Engineer: The target is a hemerythrin domain-containing protein from Pigmentibacter: MDIIKKLINDHHNALALIEKLEKRTQKNDDKTQELVQKLYDEISLHAKSEEKALYKMCEKKNIKLRDIVLEGKIEHSLITRLLEKLISTTPGEDGKFKAILFVLKELLEHHALCDEEEELFPQIKKYFTERELIEMGKFFDDYKEELTVQ

The starting design is a 71-residue minibinder: MPITFAALRRLARRRLSRRGYREFLLTLLDSFDDFMDDLDEAARGGRGSDDPERPFLKHFESAFETALAAQ

Modelled complex:
């Protein structure tokens, strides 16, 4: 499986977790905290592995791809900062958890669906062969496993 | 003027060059703690709002204006 298909699957999974959390913004319980932690772990692992497996290769390949992935790295940083704050925020009536989650959803949807799936991934197909994309997919999986075991 | 984060983000994407949009995002990142302080202050003040985006919008508008002015 090429890296593009793997990344799209990760995006789908992350957005599904956000949708579950949107239904729990008033529920200060263990299930909600488990979902927040899962979302953080999955997005952090995805972002680190994507930067290592795909973004590094884009930076070396072409100036146009480099500019797109530099924007993507900043988007990863913002999303990660929001997730770190979400983990430390108690769901409840004050609306803080809901506000953070709402901004996180907007940034993640834009990053994943618009910046990557609509813009970056079609460009990548112009500059990398299918064989190269499959090799990047293998590296992506191997790196995720390395980060998880260590 | 945009009344939601999604509308402001779309406006920024449309009006800013790619470099300008990158500067917009960097400004948001640099002011992230200020965002969170304002959100915390609103929550402690008991000024409940049905608009969860409002504490963030002033910071996003400022970041957009800064990036636009630099173009």
């Amino acid at each position: 499986m090429d890296i593009i298909k793997k990344l799209i699957n990760d995006h789908h999974n992350a957005l599904a977790l956000i949708e579950k959390l949107e239904k729990r913004t008033q529920k200060n319980d263990d299930k909600t905290q488990e979902l927040v932690q899962k979302l953080y772990d999955e997005i952090s692992l995805h972002a680190k592995s994507e930067e290592k497996a795909l973004y590094k290769m884009c930076e070396k390949k072409n100036i146009k791809l480099r500019d797109i992935v530099l924007e993507g790295k900043i988007e990863h940083s913002l999303i990660t900062r929001l997730l770190e704050k979400l983990i430390s925020t108690t769901p409840g009536e004050d609306g803080k958890f809901k506000a953070i989650l709402f901004v996180l959803k907007e940034l993640l949807e834009h990053h994943a669906l618009c910046d990557e799936e609509e813009e970056l991934f079609p460009q990548i197909k112009k500059y990398f062969t299918e064989r190269e994309l499959i090799e990047m997919g293998k590296f992506f999986d191997d790196y995720k496993e390395e980060l998880t075991v260590q | 003027m945009p009344i939601t984060f999604a509308a402001l983000r779309r406006l920024a994407r449309r009006r800013l060059s790619r470099r300008g949009y990158r500067e917009f995002l960097l400004t948001l990142l640099d002011s992230f703690d200020d965002f969170m302080d304002d959100l915390d202050e609103a929550a402690r003040g008991g000024r409940g709002s049905d608009d969860p985006e409002r504490p963030f919008l002033k910071h996003f508008e400022s970041a957009f204006e800064t990036a636009l002015a630099a173009q």

How does it sit?

Analyst: Its second helix runs along the target from Asp67 to Ile100, while its first reaches target Glu106 and His110, and its third meets target Ala99 and Val103. All structures and binding changes here are computed, not measured.

Engineer: Binder Leu25 touches target Ile74, Glu75 and Leu78, and binder Leu29 touches Ser77 and Leu78. Do p.Leu25Ser and p.Leu29Asp weaken predicted binding?

Analyst: Yes, they do. Ser25 keeps only Ile74, while Asp29 bonds to target Ser77 and Arg81. These polar gains probably cannot repay the lost hydrophobic cover.

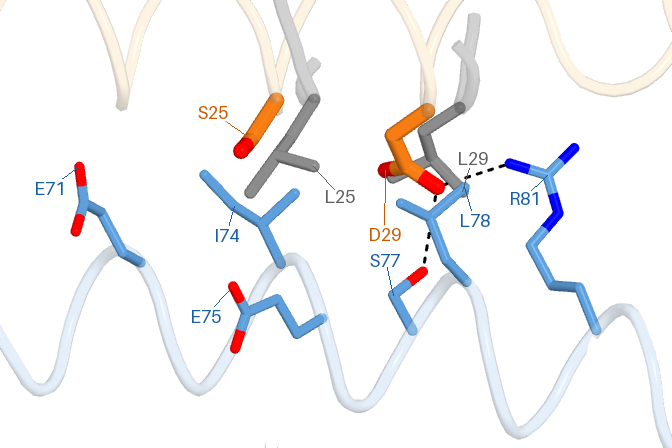
Edits p.Leu25Ser and p.Leu29Asp near target Ile74, Leu78 and Arg81, with old side chains gray, new ones orange and target residues blue. Throughout, dashed lines are the polar contacts of just the one model drawn; the discussion ignores those that don't recur across predictions.

Engineer: Binder Ala6 grazes target Glu106. How does p.Ala6Lys compare with the parent sequence, our best design so far?

Analyst: Predicted binding is comparable, so the parent stays. Lys6 rests against Glu106 without forming a salt bridge.

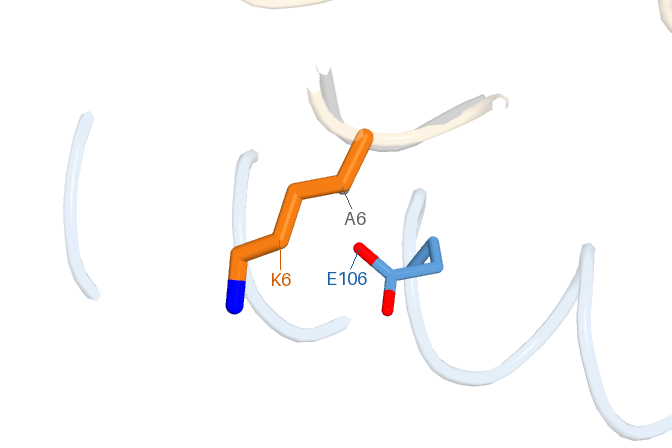
Edit p.Ala6Lys beside target Glu106.

Engineer: Binder Leu28 and Leu29 both touch target Leu78. Do p.Leu28Glu and p.Leu29Glu raise, lower or preserve binding?

Analyst: They lower it in the prediction. Both glutamates still meet Leu78, and Glu29 hydrogen-bonds to target Ser77. Charges beside a hydrophobic residue are probably costly, though neither edit is isolated.

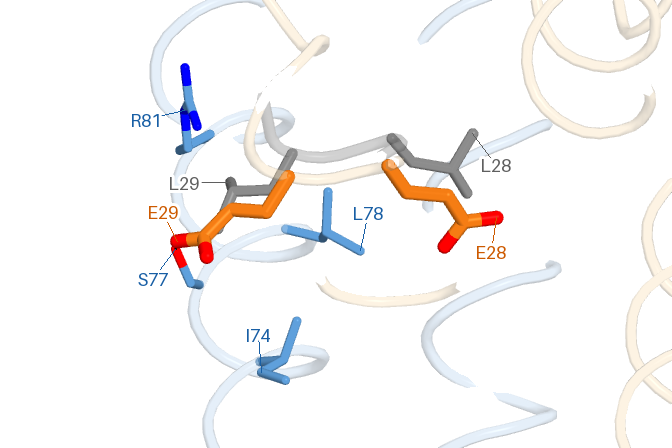
Edits p.Leu28Glu and p.Leu29Glu near target Ser77, Leu78 and Arg81.

Engineer: Binder Arg9 hydrogen-bonds to target His110, and binder Arg13 pairs with Glu71. Do p.Arg9Leu and p.Arg13Lys make a weaker binder?

Analyst: No, a far stronger one is predicted, and it becomes the parent sequence. Leu9 lies against target Leu107 and His110, while Lys13 bridges Glu71, Asp115 and Glu119. Both the nonpolar fit and the wider charge pairing could contribute.

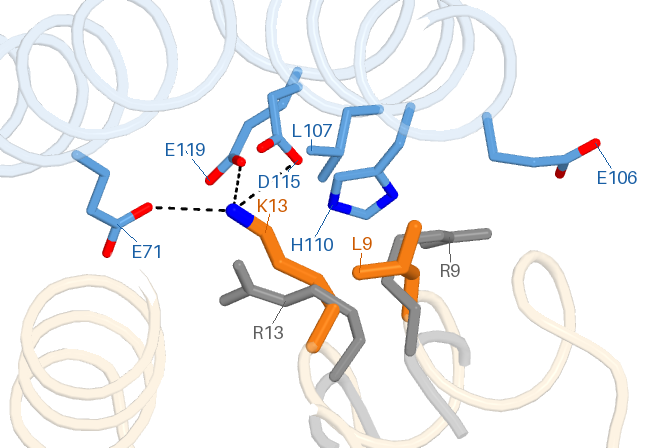
Edits p.Arg9Leu and p.Arg13Lys among target Glu71, Leu107, His110, Asp115 and Glu119.

Engineer: Binder Tyr21 now hydrogen-bonds to target Glu75, His110 and Asp115, and binder Phe32 touches Arg81 and Leu82. Do p.Tyr21Phe and p.Phe32Trp weaken binding?

Analyst: No, modelled binding looks unaffected, and neither is kept. Phe21 loses those bonds but contacts target Glu71 and His110, while Trp32 adds Leu78. Either both edits are tolerated or their effects cancel.

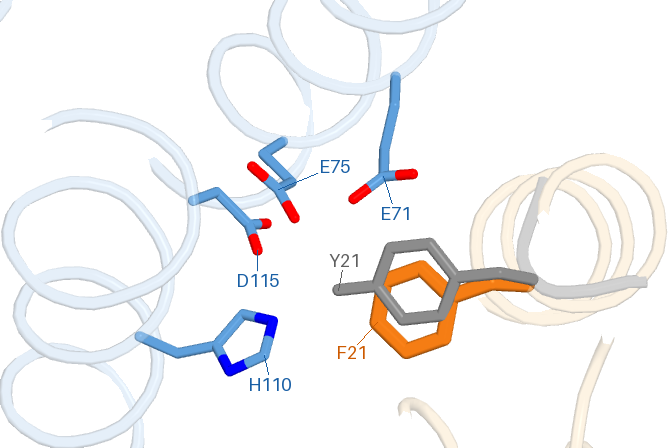
Edit p.Tyr21Phe near target Glu71, Glu75, His110 and Asp115.

Engineer: Binder Ser49, in a loop, has no lasting target contact. How does p.Ser49Ala compare with the parent?

Analyst: It is expected to bind comparably and is left out. Ala49 only brushes target Glu93, Asp94 and Gly95, probably too lightly to matter.

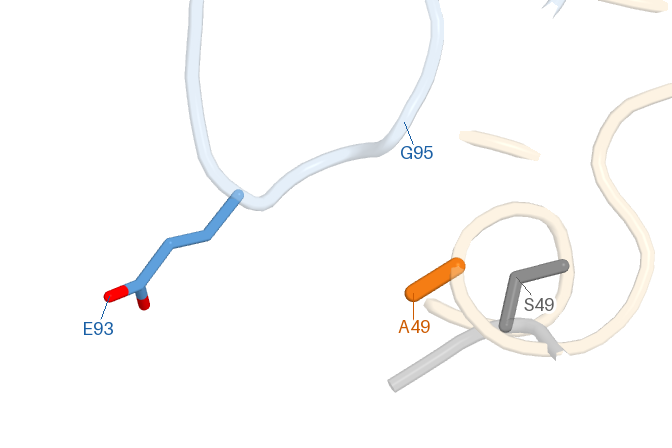
Edit p.Ser49Ala near target Glu93 and Gly95.

Engineer: Binder Asp40 forms a salt bridge with target Lys96. What does p.Asp40Tyr do to binding?

Analyst: It lowers predicted binding sharply. Tyr40 leans on target Lys96 and Ile100, but a bulky neutral ring apparently cannot replace the charge pair.

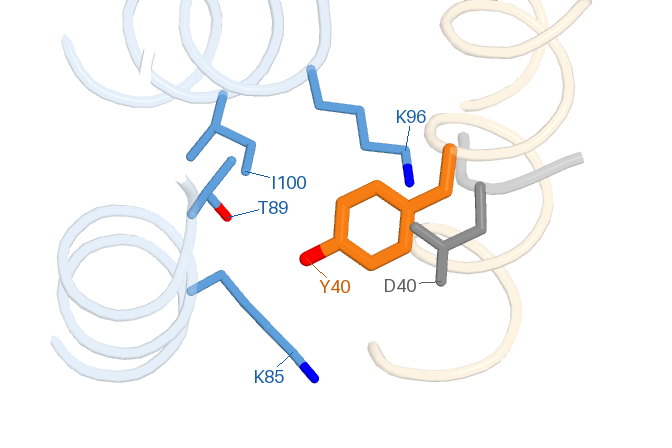
Edit p.Asp40Tyr near target Lys96 and Ile100.

Engineer: Binder Phe56, in the third helix, touches target Leu82, Ala99 and Val103. Does p.Phe56Gln make a weaker binder?

Analyst: Yes, weaker by prediction. Gln56 holds no stable target contact, suggesting that this hydrophobic patch needs a large nonpolar partner.

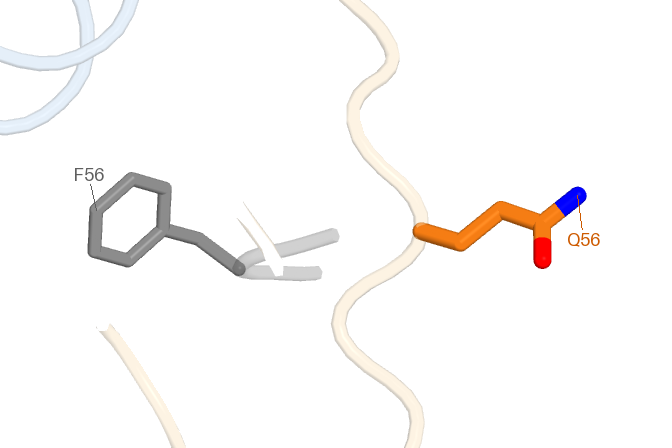
Edit p.Phe56Gln, with the old binder laid onto the new pose and no target residue close enough to draw.

Engineer: Binder Phe5 sits against target Val103 and Glu106. Does p.Phe5Pro weaken binding?

Analyst: No, computed binding looks unaffected, and the parent stays. Pro5 meets target Phe102 and Glu106. Proline often fits near a helix's start, which may explain the tolerance.

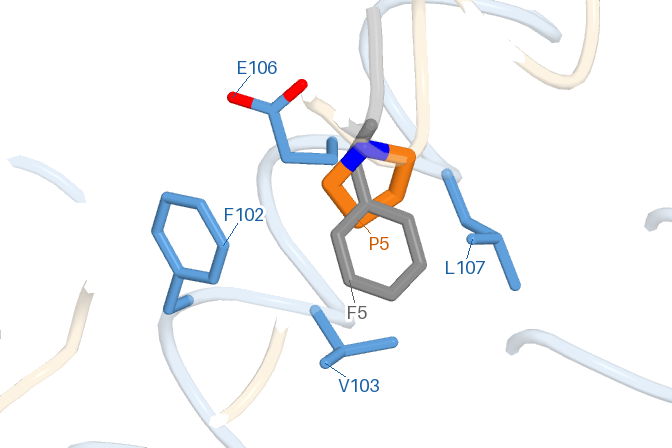
Edit p.Phe5Pro near target Phe102, Val103 and Glu106.

Engineer: Binder Leu9 touches target Leu107 and His110, and binder Arg22 touches Ile74. How does the candidate with p.Leu9Lys and p.Arg22Leu compare?

Analyst: It is predicted to bind far worse. Lys9 bridges target Glu75 and Asp115 but leaves Leu107, while Leu22 contacts target Leu70 and Ile74. With the earlier arginine, this hints that position 9 disfavors positive charge, although p.Arg22Leu may share the blame.

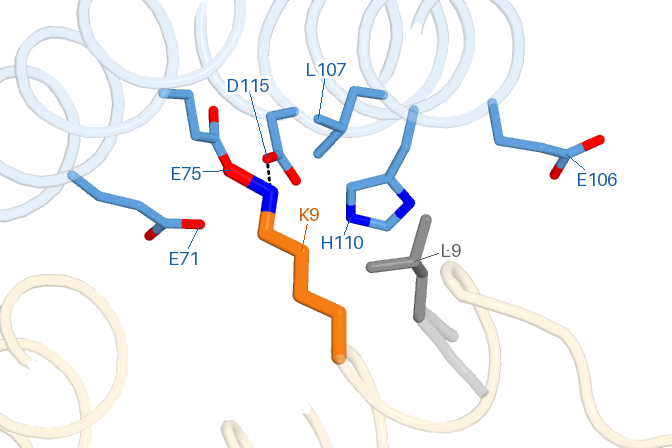
Edit p.Leu9Lys near target Glu75, Leu107, His110 and Asp115.

Engineer: Binder Phe32 lies against target Arg81 and Leu82. Does p.Phe32Leu raise, lower or preserve binding?

Analyst: It preserves predicted binding and is not adopted. Leu32 keeps both contacts, so an aromatic ring seems unnecessary here.

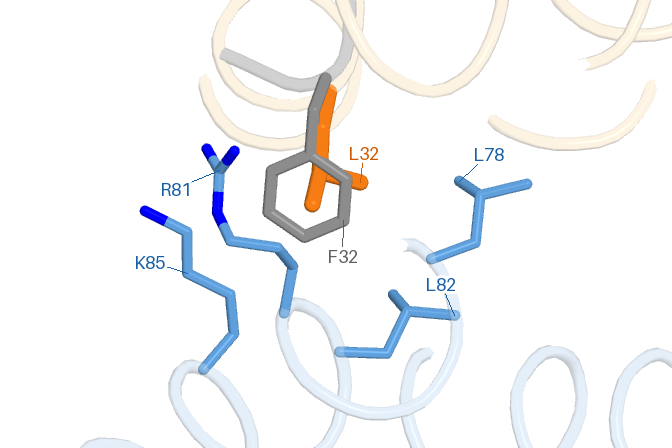
Edit p.Phe32Leu near target Arg81 and Leu82.

Engineer: Binder Phe5 contacts target Val103 and Glu106, and binder Leu28 contacts Leu78. Do p.Phe5Met and p.Leu28Ile make a weaker binder?

Analyst: No, predicted binding is essentially unchanged, and the parent stays. Both replacements keep the same partners, as might be expected of swaps among hydrophobic side chains.

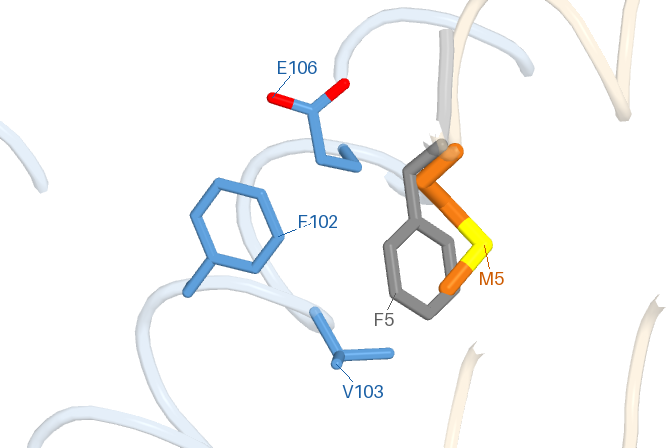
Edit p.Phe5Met near target Phe102, Val103 and Glu106.

Engineer: Binder Ala6 still only skims target Glu106. Does p.Ala6Lys weaken binding on the present parent?

Analyst: No, it strengthens predicted binding, and this candidate becomes the parent sequence. Lys6 now bridges target Glu106 and Glu109, and binder Arg10 pairs with target Glu118. The edit was neutral before, so the changes at positions 9 and 13 may position the first helix for these pairs.

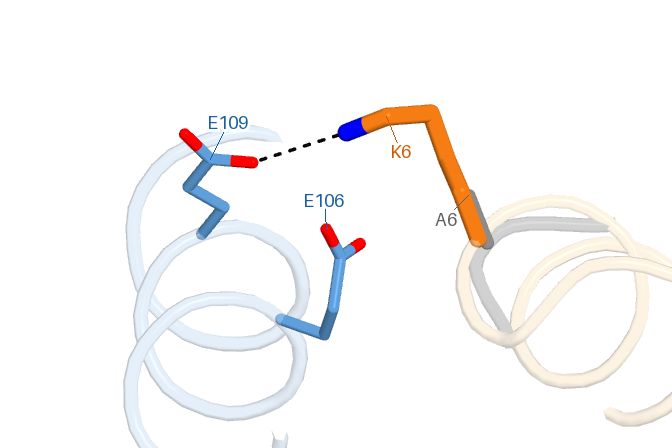
Edit p.Ala6Lys beside target Glu106 and Glu109.

Engineer: Binder Phe5 now touches target Phe102, Val103 and Glu106, and binder Arg10 pairs with Glu118. How do p.Phe5Pro and p.Arg10Phe compare with the parent?

Analyst: Modelled binding is worse. Pro5 loses Val103, Phe10 hardly reaches target His110 and Cys114, and the bridges to Glu118 and from binder Lys6 to Glu106 disappear. Proline's earlier neutrality points toward p.Arg10Phe, but that was on a different parent.

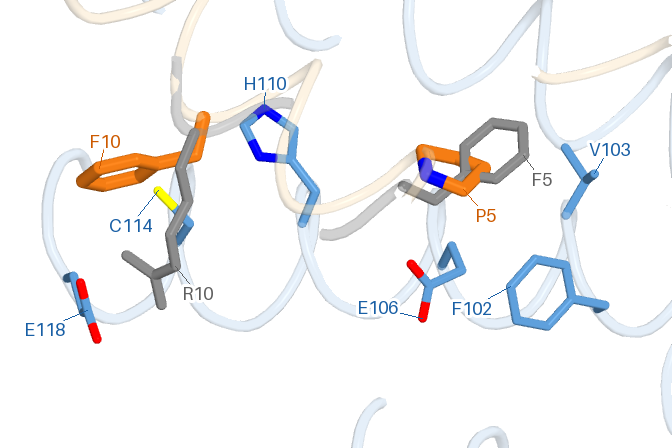
Edits p.Phe5Pro and p.Arg10Phe near target Phe102, Glu106, His110 and Glu118.

Engineer: Binder Phe60 rests on target Val103. Does p.Phe60Tyr raise, lower or preserve binding?

Analyst: It lowers it greatly in the prediction. Tyr60 makes only faint contact with target Val103 and Leu107. Its hydroxyl may suit these nonpolar surroundings poorly, though the contacts do not explain so large a loss.

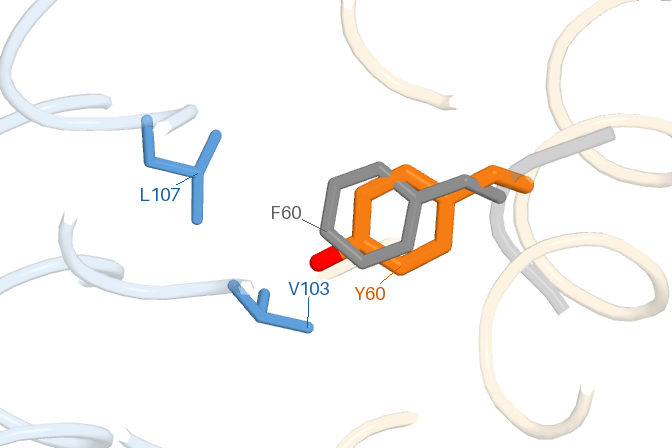
Edit p.Phe60Tyr near target Val103 and Leu107.

Engineer: Binder Ala43 has no persistent target contact, while binder Phe56 touches target Ala99 and Val103. Do p.Ala43His and p.Phe56Gln make a weaker binder?

Analyst: Yes, a far weaker one is predicted. His43 hydrogen-bonds to the backbone of target Asp94 and touches Gly95 and Lys96, but Gln56 again loses contact. Losing Phe56 probably accounts for part of the drop, and the histidine's own effect is unclear.

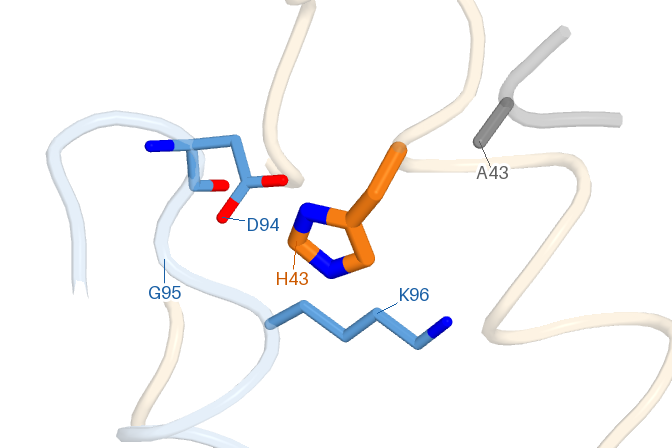
Edit p.Ala43His near target Asp94, Gly95 and Lys96.

Engineer: Which design is best overall?

Analyst: The one carrying p.Ala6Lys, p.Arg9Leu and p.Arg13Lys, predicted to bind far better than the start, with a confidently modelled interface: MPITFKALLRLAKRRLSRRGYREFLLTLLDSFDDFMDDLDEAARGGRGSDDPERPFLKHFESAFETALAAQ

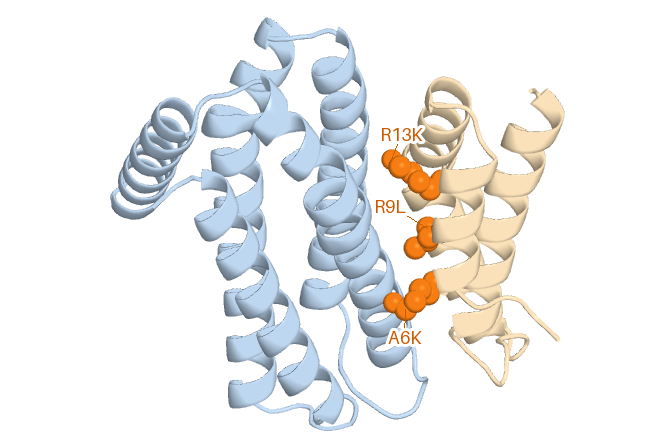
The final complex, with the target pale blue, the binder pale orange and side chains that differ from the start as orange spheres.

Engineer: What does this target want from a binder?

Analyst: The predictions favor a hydrophobic middle flanked by matched charges. On the binder's first helix, Lys6, Arg10 and Lys13 face the target's acidic residues, with nonpolar Leu9 against target His110. Along the second, Leu25, Leu28 and Leu29 cover target Ile74 and Leu78, and Asp40 pairs with target Lys96. On the third, Phe56 and Phe60 meet the patch around target Val103. Binder positions 5 and 32 accept some other nonpolar side chains.

The predictions argue against polar replacements for those central leucines or Phe56, a hydroxyl on Phe60, tyrosine in place of Asp40 and probably positive charge at position 9. New salt bridges do not guarantee a gain, especially where they displace hydrophobic contacts.